User: The target is a YlxR domain-containing protein.

Target sequence: MKQRKVPLRKCVACHEMMPKKQLIRVVKTPEDEVLIDLTGKKSGRGAYLCGKAACFKLAQKSKALDRALKHSVHPDIYEQLSRDFAAVEEEFLAAQGSVQDE

Starting binder: GVEIDIRIFKRTKNAIFLMIMVQKRSKKGIYFGMAFLKIKNKKNYSKKDLKKIKKRIRKEIKKKFKKYSKEHEKALKEAIKELEKELNQ

A model of the two together, with the target as the first chain:
């Protein structure tokens, strides 16, 4: 039986290779807007971050997204991403140890 | 507009963890939110199963954004089609 290859990408903050599905793409559009590209289909220069709050904080501290996109990234975007991932990560870890909600 | 992405973030013996991402672009800026949904790990998901999952996802999106428009429903419909492919492959 043939196994499907899982696309891997490097997180710009921690530099680990991981499945693209576990990464968030941030894109600089041709209109010079920086936004999250949920589908991976938006035009523009992109960079990937893994879904860990620590990685978003590291990227903010090191300006990893700014370098990867060759464009300044507004601090509000870094802050919004960091807050959303922190909440999601904690919820995810808590759910791993509990009974299924069906 | 509204964009929704639903993907299998993690699969265990008894559960699948769906990662739900929603982004809305408006005149005031870009709003992003995430949620997780744990569902039962099954070999096959029927259309009835998918409708139930869709309803649960809609509920989570409403909690995060406190509003749910026709744009959200349209984006959710497309995201469910993609999720079905991933769940039943």

Every structure and binding outcome here comes from computation, not measurement.

In the first trial, imagine a binder that differs from the start only by Y31->T/F36->L. How would its predicted affinity compare?

Model: It is comparable, so the start remains the running best. The start has no reliable placement on the target. In the variant, the binder's third strand sets L36 against target F92, while binder T31 grazes target Q80.

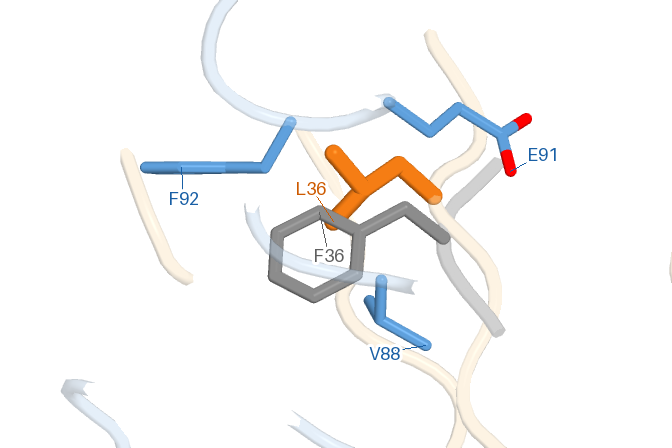
Binder F36->L near target V88, E91 and F92, with the old side chain gray, the new one orange and target residues blue. The close-ups each come from a single predicted structure, whose polar contacts are dashed; a bond that most other predictions lack is treated as absent in the text.

User: Is the M21->I variant predicted to bind worse than the running best?

Model: Yes, worse, and it is dropped. The mutation puts a branched side chain in the binder's second strand, but neither version docks convincingly, so contacts cannot explain the loss.

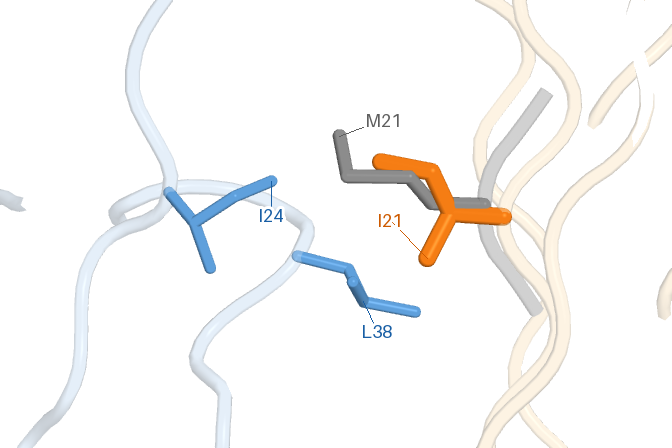
Binder M21->I near target I24 and L38.

User: What would you expect from R56->Q/K64->A?

Model: Expect weaker binding, so neither is kept. Both remove positive charge from the binder's first helix, but with no dependable pose before or after, the cause is unclear.

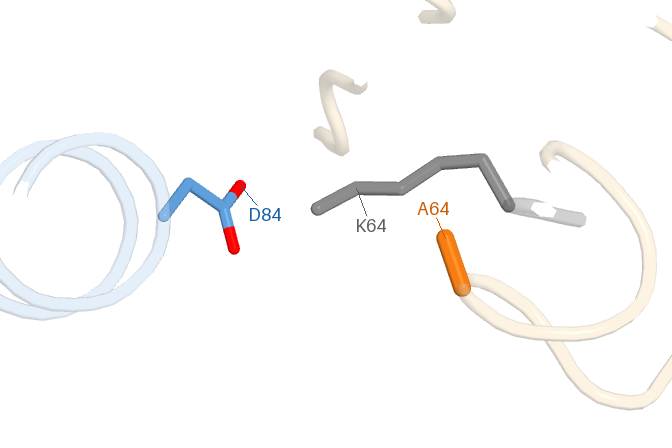
Binder K64->A near target D84.

User: Is K28->G/E60->K a predicted improvement or a regression?

Model: An improvement, and it becomes the running best. The binder now settles on the target. Its loop residue G28 makes no lasting contact, while K60, in its first helix, brushes target E91. Reversing the charge near that glutamate may help, though the two mutations cannot be separated.

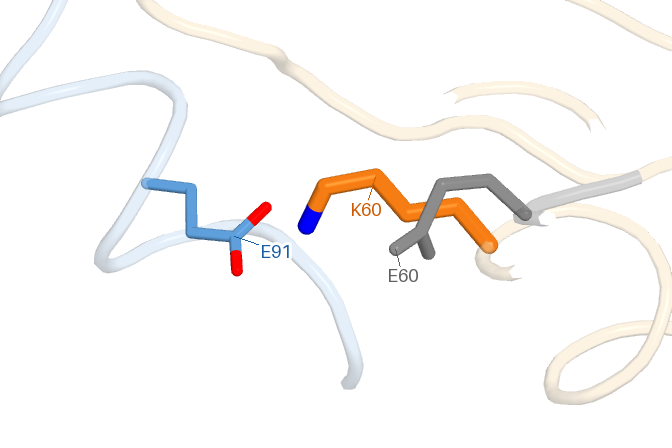
Binder E60->K near target E91.

User: Imagine the running best with only F36->L added. How would its predicted affinity compare?

Model: It is much higher, and the mutation is carried forward. Binder L36 rests against target E91 and F92, as the phenylalanine did, but the pose moves. Binder E3 gains a hydrogen bond to the backbone of target L38, while binder R7 loses one there. The smaller leucine may let the sheet seat better. Its lack of benefit alongside Y31->T suggests that context matters.

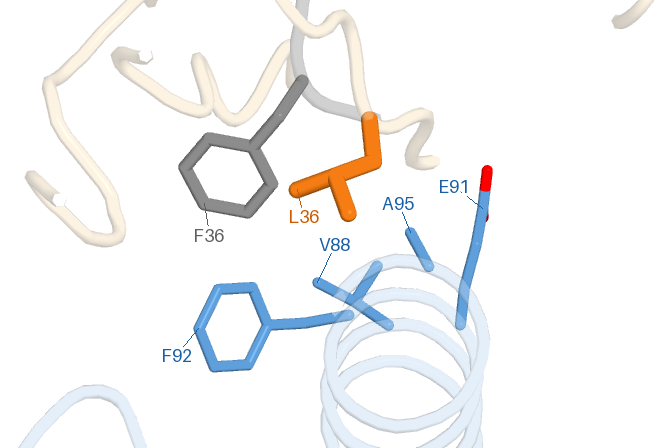
Binder F36->L near target V88, E91, F92 and A95.

User: Is M19->L/K62->L predicted to bind worse?

Model: No, better, and this is the new running best. In the binder's second strand, M19 touched target F85, and L19 reaches target V88 as well. Binder position 62, in the first helix, has no stable contact either way. A closer hydrophobic fit at 19 is plausible, though not isolated.

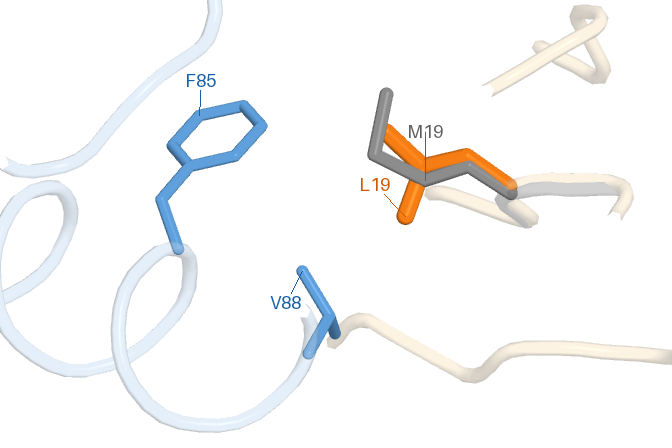
Binder M19->L near target F85 and V88.

User: What would you expect from L19->I/M21->D?

Model: Expect much weaker binding, so the running best stays. The pose changes, and binder position 19 leaves target F85 and V88 for I24 and L38. Binder M21 lay against target I24 and L38, whereas D21 meets target I36 and L38. A charge among these hydrophobic residues is probably costly, but I19 may share the blame.

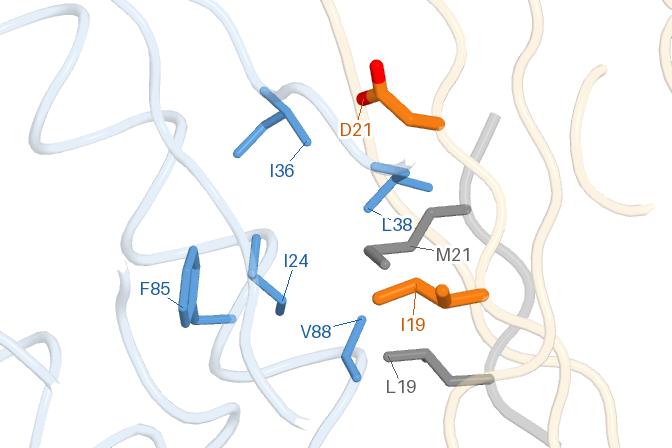
Binder M21->D and L19->I near target I24, I36, L38, F85 and V88.

User: Is F17->Y/L36->I an improvement or a regression in predicted binding?

Model: A large regression, and it is discarded. In the binder's second strand, Y17 keeps the phenylalanine's contacts with target F92 and A95 and adds Q96. Binder I36 retains target V88 and E91, with a new backbone hydrogen bond to E91, but loses F92. Weaker coverage of that ring may matter, though either mutation could be responsible.

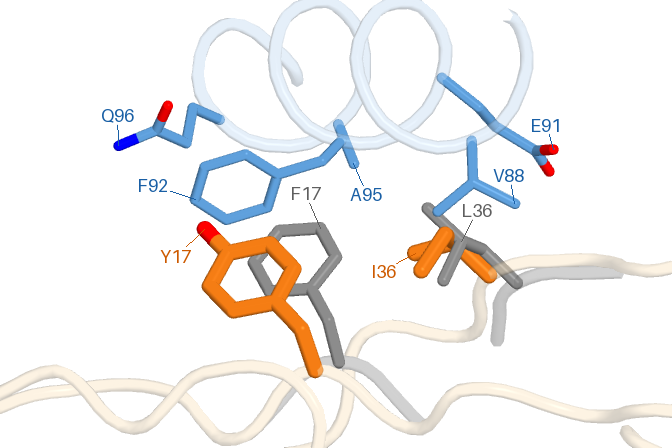
Binder L36->I and F17->Y near target V88, E91, F92, A95 and Q96.

User: Imagine R7->Q/K40->N on the running best. How would predicted affinity compare?

Model: It is far lower, so neither is kept. R7, in the binder's first strand, hydrogen-bonds to the backbone of target K21 and L23. The shorter Q7 bonds to the backbone of target L38 instead, and the binder shifts, pulling its E3 off that residue. Binder position 40 makes no persistent contact in either form, so losing arginine is the likelier cause.

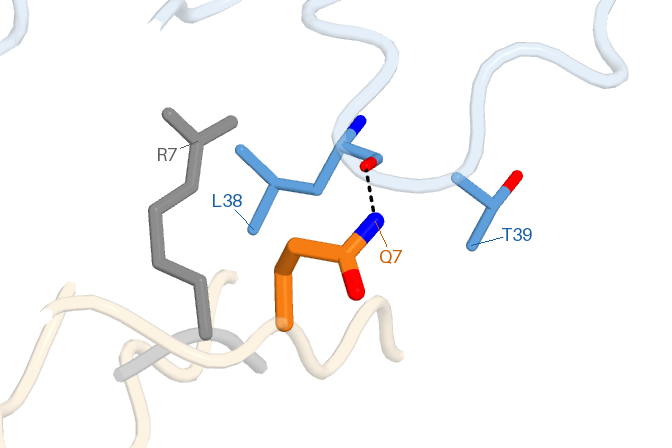
Binder R7->Q near target L38 and T39, with the old binder superposed on the new pose.

User: Is the L36->W variant predicted to bind worse?

Model: Yes, far worse, and it is set aside. Binder L36 nestles against target V88, E91 and F92, but with tryptophan no reliable pose emerges. Since leucine also beat phenylalanine as a lone mutation, the site seems to have little room for bulky rings.

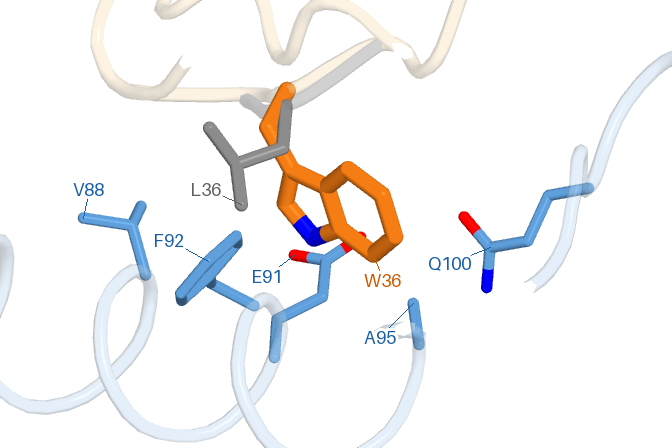
Binder L36->W near target V88, E91, F92, A95 and Q100, with the variant superposed on the earlier pose.

User: What would you expect from R7->K/M34->L?

Model: Expect much weaker binding, leaving the running best unchanged. In the binder's third strand, L34 touches target D84, F85 and V88, just as methionine did. Binder K7 loses the backbone bonds to target K21 and L23 and leans on target L38 as the pose moves. As with glutamine, this suggests that arginine's reach and multiple hydrogen-bond donors matter, although L34 cannot be cleared.

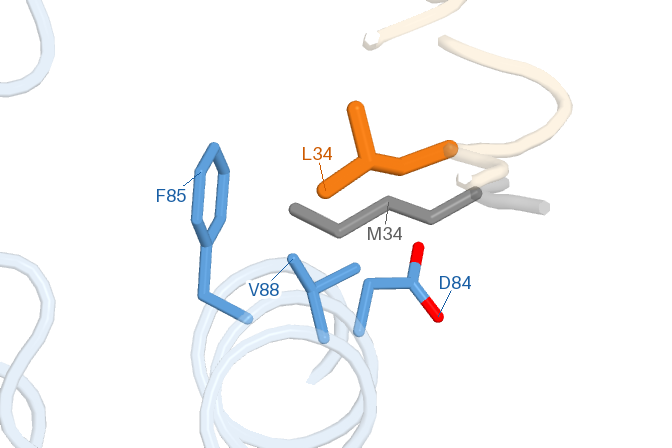
Binder M34->L near target D84, F85 and V88, with the old binder superposed on the new pose.

User: Is I4->V/L19->V a predicted improvement or a regression?

Model: A regression, so it is dropped. Position 4, in the binder's first strand, only skims target T39 either way. Binder V19 keeps target V88 but loses F85, suggesting that valine is too short to span both, though its effect is not isolated.

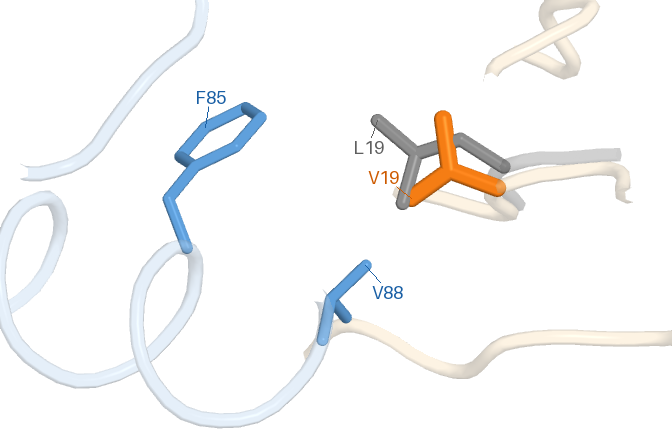
Binder L19->V near target F85 and V88.

User: Imagine E3->F/T12->L. How would predicted affinity compare with the running best?

Model: It is much lower, and neither is retained. E3, in the binder's first strand, hydrogen-bonds to target L38 and T39 and forms a salt bridge with target K42, despite the like charge of target D37 nearby. Binder loop residue T12 touches target F92. The variant has no trustworthy placement. Phenylalanine cannot replace glutamate's polar bonds, which may explain this, but L12 could contribute.

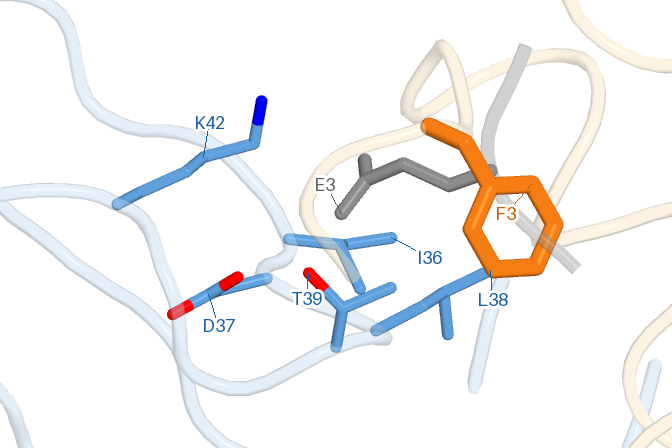
Binder E3->F near target I36, D37, L38, T39 and K42, with the variant superposed on the earlier pose.

User: Is the L36->K variant predicted to bind worse?

Model: Yes, far worse, so leucine stays. Binder K36 gains a salt bridge to target E91 but gives up target V88 and F92. The pose shifts, and binder F9 and K10 also lose contacts with that helix. The charge pair apparently cannot replace the hydrophobic fit.

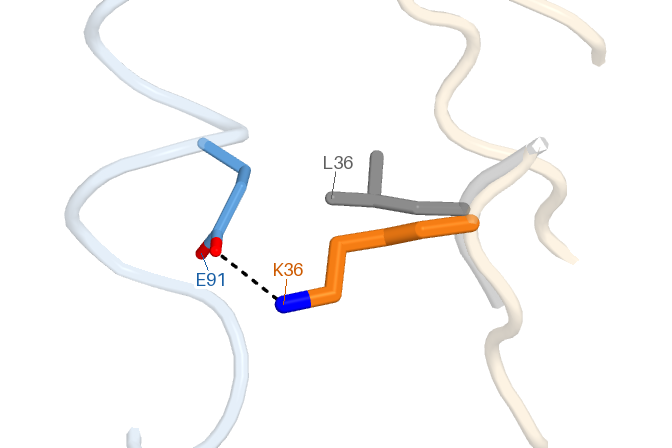
Binder L36->K near target E91, with the old binder superposed on the new pose.

User: What would you expect from K10->Y/F17->M?

Model: Expect much weaker binding, so both are discarded. K10, in the binder's first strand, lies against target F92, and binder F17 covers target F92 and A95. The variant finds no convincing pose. Altering two partners of target F92 together may disrupt the packing around it.

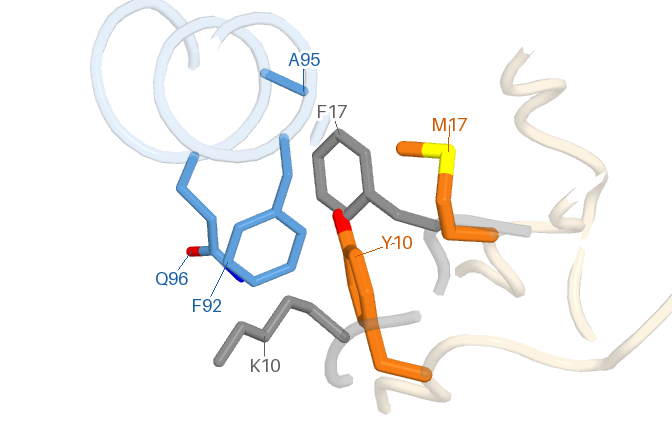
Binder K10->Y and F17->M near target F92, A95 and Q96.

User: Is F17->G/K60->L a predicted improvement or a regression?

Model: A large regression, and the running best stands. No dependable pose remains. Glycine removes the binder's ring from target F92 and A95 and may loosen the strand, while leucine removes the binder's positive charge near target E91. The ring looks like the greater loss, since binder K60 made only slight contact.

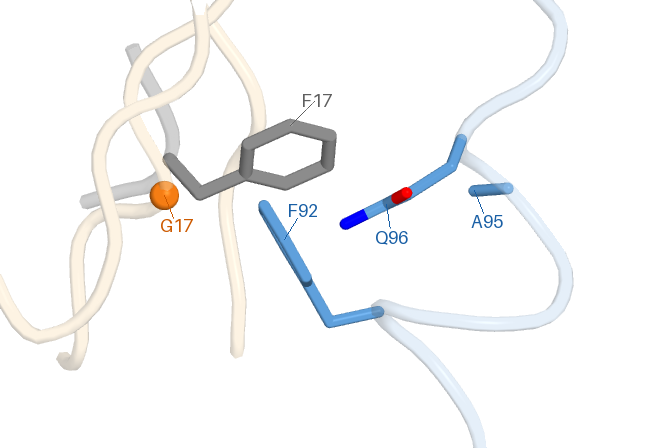
Binder F17->G near target F92, A95 and Q96.

User: Imagine only E82->L. How would predicted affinity compare?

Model: It is roughly unchanged, so the mutation is not adopted. E82, in the binder's second helix, only grazes target K21, and L82 has no consistent contact. The position appears peripheral.

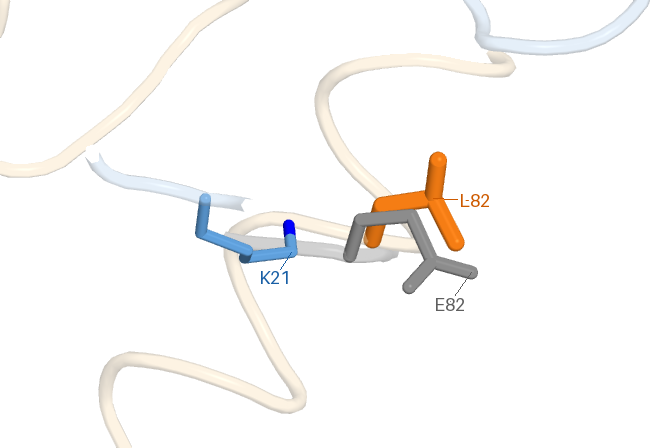
Binder E82->L near target K21.

User: Which design is best overall?

Model: The one carrying M19->L/K28->G/F36->L/E60->K/K62->L. It is predicted to bind far better than the start, with a confidently modelled interface.

Final sequence: GVEIDIRIFKRTKNAIFLLIMVQKRSKGGIYFGMALLKIKNKKNYSKKDLKKIKKRIRKKILKKFKKYSKEHEKALKEAIKELEKELNQ

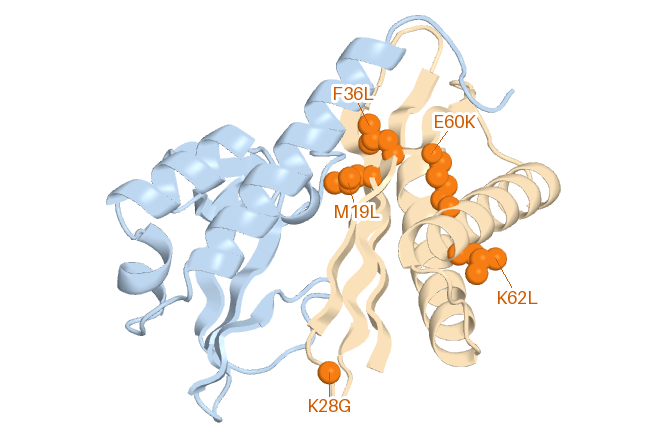
The final complex, with the target pale blue, the binder pale orange and side chains that differ from the start as orange spheres.

User: What does this target want from a binder?

Model: The predictions favor a sheet that lays hydrophobic side chains over target F85, V88 and F92. Leucine at binder position 36 has the clearest support, with leucine at 19 and phenylalanine at 17 suggested by paired mutations. Binder F9 and M34 complete that surface, while binder M21 and F32 meet the neighboring patch of target I24, I36 and L38.

Polar contacts appear to hold the pose. The models favor glutamate at binder position 3, facing target T39 and K42, and arginine at 7, reaching the backbone of target K21 and L23. Binder R25 also pairs with target E33, though it was never varied.

The predictions argue against bulky rings or lysine at binder position 36. More tentatively, they disfavor valine or isoleucine at 19, isoleucine or aspartate at 21, and replacing binder E3, R7 or F17.